Shaping a nanobody against a halobacterial output domain

The surface covered by the binder was an exposed strand edge and the neighbouring helical patches on a halobacterial output domain-containing protein from Halobacteria. The binder was a nanobody, which approached mainly through its CDR3 loop. All structures and binding effects here were computed, not measured.

The target sequence: MSMRVIDAIAAELDIDPLELDTPLFEVINPEALDRLFRDDVDCTVSFAYDDYEVTVSNDGTVTVDGSTYRP

The starting nanobody: QVQLQESGGGLVQAGGSLRLSCAASGSFDVDTEMGWYRQAPGKEREFVAGIDDYGRLRYADSVKGRFTISRDNAKNTVYLQMNSLKPEDTAVYYCAVALIFPIPHRPGLSVVVHYWGQGTQVTVSS

Predicted starting complex, target first:
């Protein structure tokens, strides 16, 4: 899950994931994010990454400021 | 882990009323908001109403003045009183609990985790 979030943010910014200025772990614990979605629970996680609103859903869909990145 | 039980949906004529209820289980050591979202066929899920741990209320503009959210803290249950119902209120209504986790060194920013109920159908006929 956490890699999908990184890839979606980088795609929205049109850059290489390695060029992201803010590490994901400064915003959200990547291991906690991955564990949350392994527990067959219907949930959605939302947070701000820099000036972008990120939403992550059970099915692996990531939304970045209204742009949708499907698995 | 959070479990949600919704009830109170059904079929009603325009101008009528319904009352939804949602009981939440689980332990929370962070701030929460309980509330309701709805999803009509072919549309995205939208916010309807919410109440936080401090008693602050939020309503979508489309329901202000017609819907009232309330909370029974002893039962960890929220209610949505829906009055003056319109056909456009027809949707599946989802109870939601938002857990709000502050980001330690980013004041005013949080990670929000929404847990979703199974949904209850509300149908408003003309």
């Amino acid at each position: 899950m956490s890699m999908r979030v990184i890839d979606a943010i980088a795609a929205e910014l049109d850059i290489d994931p390695l060029e992201l200025d803010t590490p994901l772990f400064e915003v959200i614990n990547p291991e906690a994010l991955d564990r949350l979605f392994r527990d067959d629970v219907d949930c959605t996680v939302s947070f701000a990454y820099d000036d972008y609103e990120v939403t992550v859903s059970n099915d692996g869909t990531v939304t970045v400021d209204g742009s949708t990145y499907r698995p | 882990q959070v479990q949600l039980q919704e009830s109170g949906g059904g079929l009603v004529q325009a101008g009528g009323s319904l009352r939804l209820s949602c009981a939440a289980s689980g332990s929370f050591d962070v701030d929460t908001e309980m509330g309701w979202y709805r999803q009509a066929p072919g549309k995205e899920r939208e916010f309807v109403a919410g109440i936080d741990d401090y008693g602050r209320l939020r309503y979508a503009d489309s329901v202000k003045g017609r819907f009232t959210i309330s909370r029974d803290n002893a039962k960890n249950t929220v209610y949505l009183q829906m009055n003056s119902l319109k056909p456009e209120d027809t949707a599946v209504y989802y109870c939601a609990v938002a857990l709000i986790f502050p980001i330690p060194h980013r004041p005013g920013l949080s990670v929000v985790v929404h847990y979703w109920g199974q949904g209850t159908q509300v149908t408003v006929s003309s």

Numbering ran sequentially along each chain, without an antibody scheme. Binder V112, H114 and framework W116 made backbone hydrogen bonds to target S46, T44 and D42, respectively, like an added strand in a sheet. Each candidate was built from, and compared with, the best design so far, the incumbent.

The first candidate combined G108H and S110K in CDR3. G108 had no lasting target contact, and S110 grazed target S46 and F47. Carrying these mutations, the binder was predicted to bind worse than the incumbent. H108 found no partner, K110 additionally brushed target A48, and the salt bridge from binder R106 to target E26 disappeared. Replacing a flexible glycine or adding charge may have disturbed the loop.

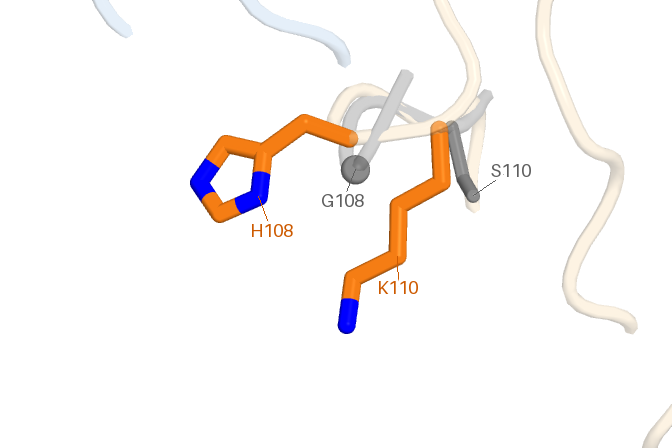
S110K and G108H, with old side chains gray and new ones orange; target residues, blue in these close-ups, are too distant to be drawn here. Only one of the repeated predictions is pictured each time, with dashes for its possible hydrogen bonds; the text goes by what most predictions agree on, which may be fewer bonds.

Next came I103V and Y115W. Binder I103 rested against target V27, and Y115 against V41 and C43. In summary, the pair was a predicted improvement. V103 kept its partner, while W115 also reached target L36, suggesting that the broader indole covered this hydrophobic patch better, although neither mutation was tested alone here. Both were carried forward.

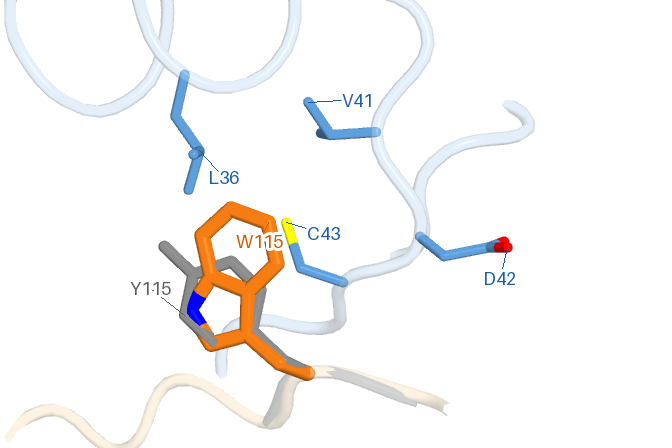
Y115W beside target L36, V41, D42 and C43.

V103T and V113R changed the valines lying against target V27 and V45, respectively. With these mutations, the binder likely ranked far below the incumbent. No reliable bound arrangement emerged, so new contacts could not be read. Putting a hydroxyl and a charge into hydrophobic contacts was a plausible cause.

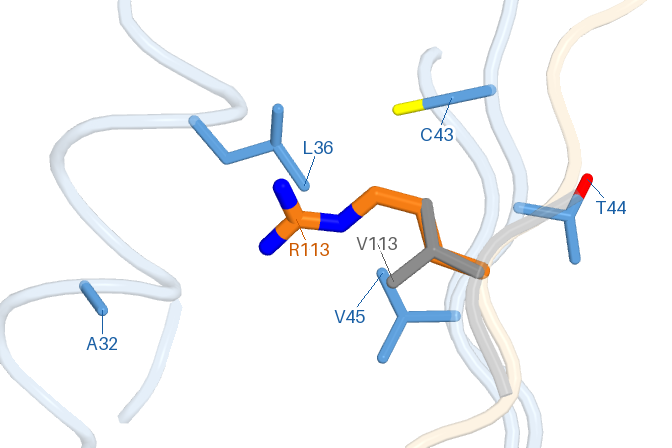
V113R laid onto the earlier design's pose, near target A32, L36, C43, T44 and V45.

F101Y and L109N followed, both in CDR3. F101 made no persistent contact, and L109 only skimmed target A48. This variant was predicted to gain affinity. Y101 likewise stayed clear and N109 still skimmed A48, but binder H105 now leaned against target E26. More polar residues may have settled the loop differently, though the contacts explained little. Both mutations joined the incumbent.

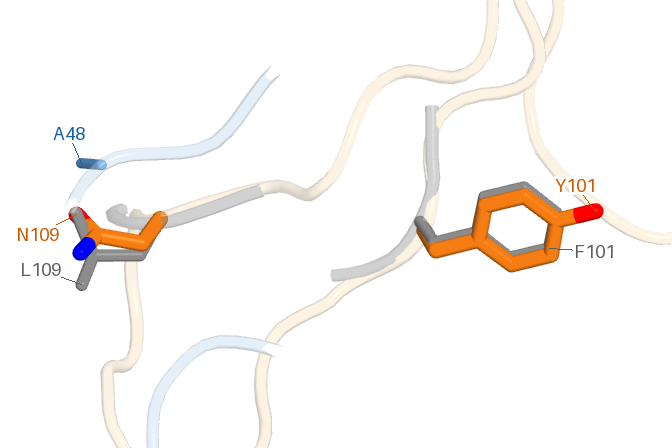
L109N and F101Y, with target A48.

Another candidate paired V103K with the reversal W115Y. Binder V103 touched target V27, and W115 touched L36, V41 and C43. The prediction marked this variant as strongly affinity-lowering. K103 kept V27 and reached A48, hydrogen-bonding to its backbone; Y115 retained the tryptophan's partners; and binder V111 picked up target F47. The added contacts may not have repaid the cost of placing a charge against V27.

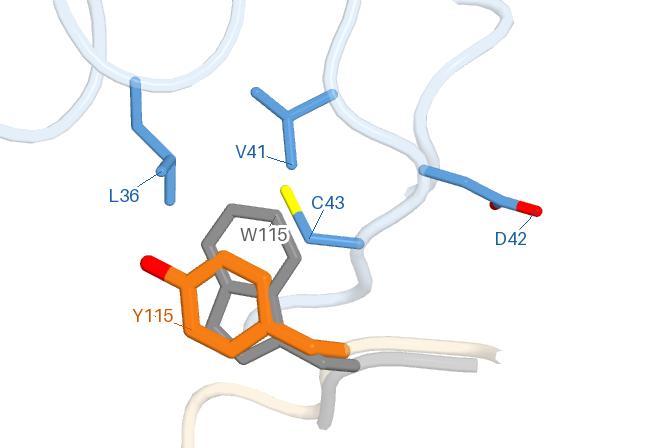
W115Y among target L36, V41, D42 and C43.

W115Y was also tried with H105E, where the histidine had lain against target E26 and the tryptophan against the same hydrophobic patch. Carrying this pair, the binder was expected to bind less well than the incumbent. Both positions kept their partners, and binder V113 gained target L36. Repulsion between E105 and E26, or the smaller ring at 115, could have been responsible.

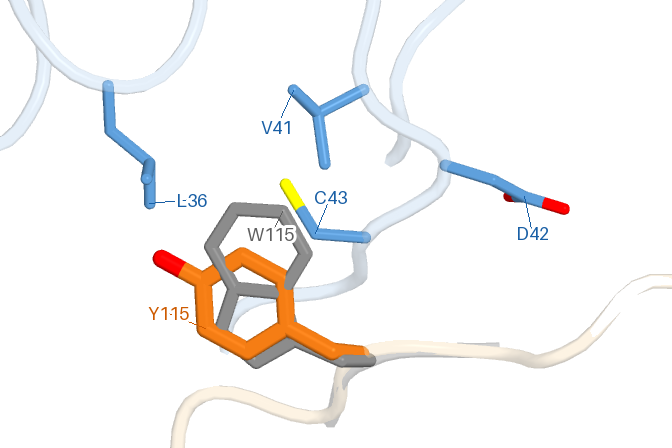
W115Y in this candidate, with target L36, V41, D42 and C43.

Then came T32S in CDR1 and H105Y in CDR3. T32 had no regular contact, while H105 met target E26. The computed verdict was an improvement. S32 remained off the interface, but Y105 covered target F25 as well as E26. That aromatic contact seemed the likelier explanation, though the mutations were not separated. Both were kept.

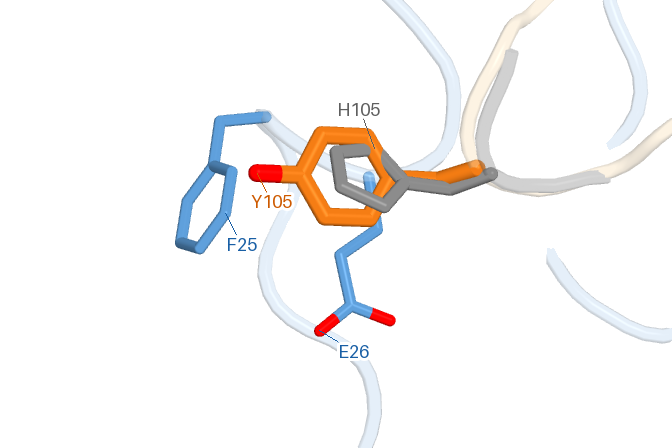
H105Y next to target F25 and E26.

Y105I and R106Q altered the tyrosine over target F25 and E26 and the arginine that formed the salt bridge to E26. With these mutations, the binder likely ranked below the incumbent. I105 retained only E26, and Q106 merely brushed target T22, V27 and A48. Losing the aromatic contact and the charge pair together probably accounted for the decline.

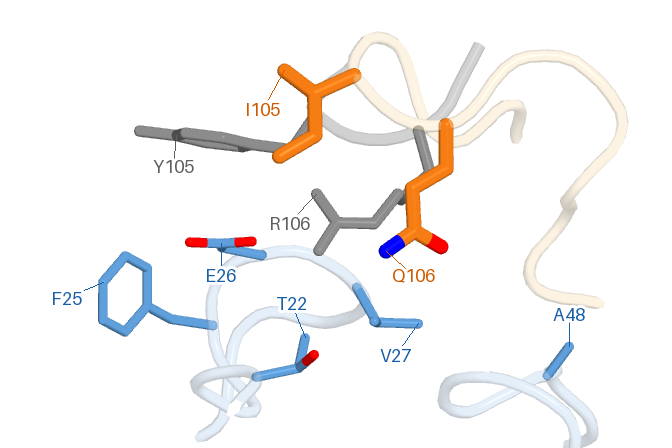
R106Q and Y105I near target T22, F25, E26, V27 and A48.

V112H and H114F changed residues whose backbones bonded to target S46 and T44. The variant was predicted to lose affinity. Those hydrogen bonds survived, and F114 added packing against T44, so the contacts did not explain the result. One possibility was that valine, which favors strands, supported this segment better than histidine.

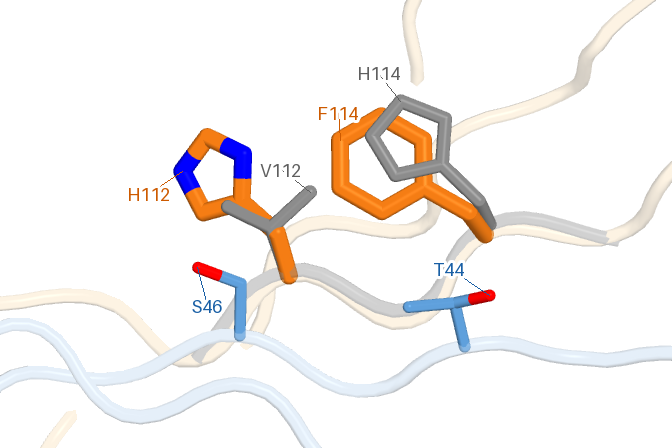
H114F and V112H along target T44 and S46.

N109T came with V112K. Binder N109 lightly touched target A48, and V112 paired with the backbone of S46. This variant was classed as sharply affinity-lowering in the prediction. K112 kept the backbone bond, but T109 lost contact, and binder Y105 left target F25 while binder Q1 met target V41. Those distant changes suggested a shifted fit, perhaps again from losing the strand-favoring valine.

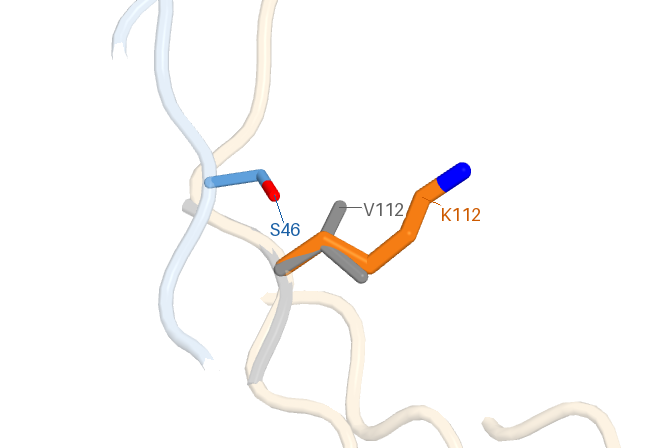
V112K opposite target S46.

R106L and V111L replaced the arginine bridging to target E26 and the valine against target I28. Carrying them, the binder was predicted to bind far worse than the incumbent. L106 lay against V27, and L111 reached V45 as well as I28. Again binder Y105 lost F25 and Q1 gained V41. Extra hydrophobic contact apparently could not make up for the salt bridge and the aromatic contact.

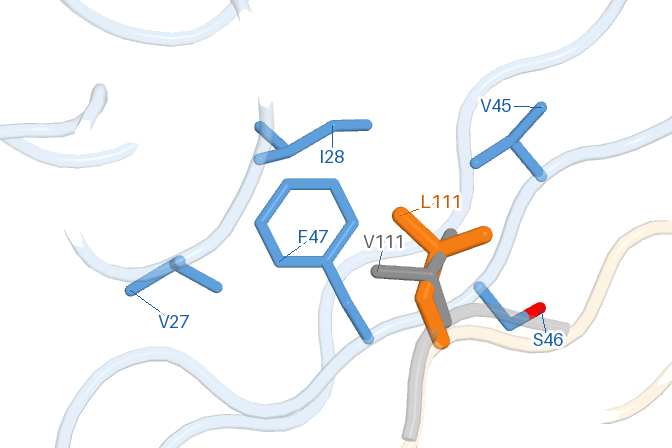
V111L amid target V27, I28, V45, S46 and F47.

V103A and V113P returned to the valines against target V27 and V45. The modelled result was a large setback. The complex could not be placed with confidence. Alanine offered less hydrophobic surface, and proline, which lacks a backbone NH, may have distorted the pairing strand.

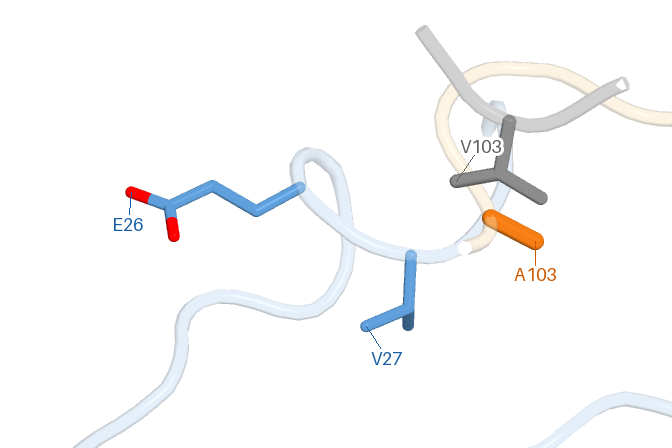
V103A near target E26 and V27.

V111Y and V113K enlarged the residues touching target I28 and V45. With these mutations, the binder likely ranked far beneath the incumbent. Y111 kept I28, while K113 touched C43 and V45 and formed a salt bridge with target D39. Binder Q1 gained V41, but W115 lost L36. The larger side chains probably crowded the hydrophobic face, at a cost the new charge pair did not cover.

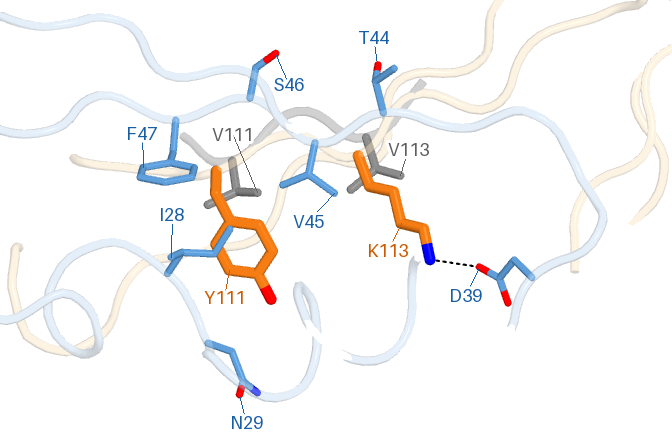
V111Y and V113K with target I28, N29, D39 and the strand from T44 to F47.

V103Y and R106Y put tyrosines in place of the valine against target V27 and the arginine paired with E26. The variant was expected to lose much of its affinity. Y103 contacted V27 and I28, and Y106 lay over E26 and V27, but the salt bridge was gone and binder Y105 lost F25. The added rings may have jostled the loop out of its better fit.

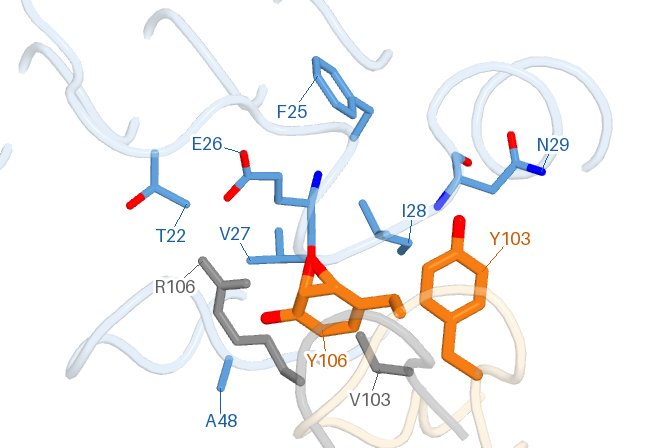
V103Y and R106Y around target F25, E26, V27 and I28.

N109Y and V113Y changed a glancing contact with target A48 and a close one with V45. The calculation labelled this variant affinity-lowering. Y109 settled against A48, Y113 spread over L36, C43 and V45, and binder V111 gained F47. These richer contacts did not explain the outcome, though the ring at 113 may have been too bulky.

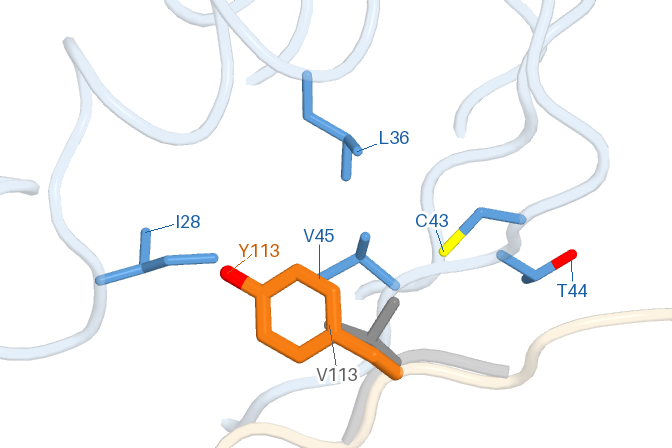
V113Y among target I28, L36, C43, T44 and V45.

Y105T and R106N revisited the tyrosine on target F25 and E26 and the arginine bridging to E26. Carrying these mutations, the binder was predicted to bind more weakly than the incumbent. T105 hydrogen-bonded to the backbone of E26, while N106 held no lasting contact. That bond was presumably a poor exchange for the ring packing and the salt bridge.

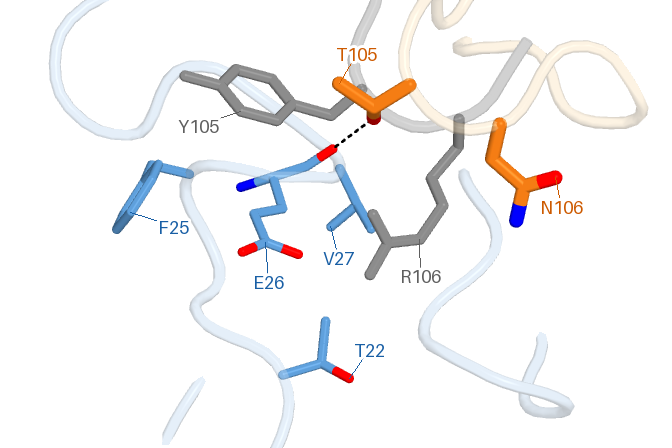
Y105T and R106N near target T22, F25, E26 and V27.

The best design overall therefore carried T32S, F101Y, I103V, H105Y, L109N and Y115W. It was predicted to bind far better than the starting nanobody, with a confidently modelled interface.

Its sequence: QVQLQESGGGLVQAGGSLRLSCAASGSFDVDSEMGWYRQAPGKEREFVAGIDDYGRLRYADSVKGRFTISRDNAKNTVYLQMNSLKPEDTAVYYCAVALIYPVPYRPGNSVVVHWWGQGTQVTVSS

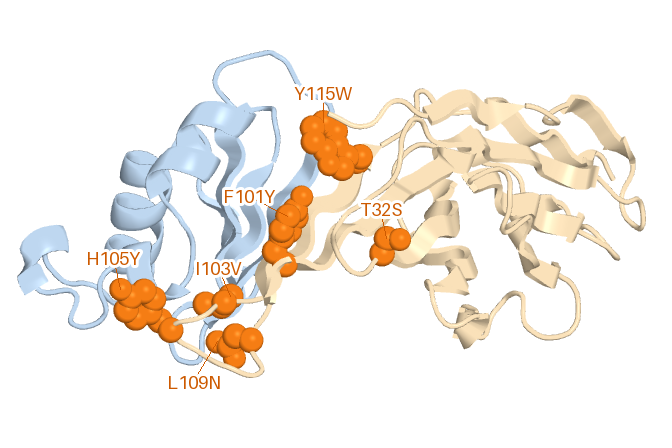
The whole final complex, with the target pale blue, the binder pale orange and side chains that differ from the start as orange spheres.

What the predictions favored against this target was backbone pairing from binder positions 112, 114 and 116 to target S46, T44 and D42, with a strand-friendly valine at 112. Compact hydrophobic valines at 103, 111 and 113 suited target V27, I28 and V45. Larger rings fitted elsewhere: tryptophan at 115 against L36 and C43, and tyrosine at 105 against F25 and E26, beside a positively charged arginine at 106 for the E26 salt bridge.

Because mutations came in pairs, each preference remained an inference. The predictions argued against charge, polarity or bulk at 103 and 113, proline in the pairing strand, a negative charge beside E26, and giving up R106. Additional contacts alone were no dependable sign of a better design.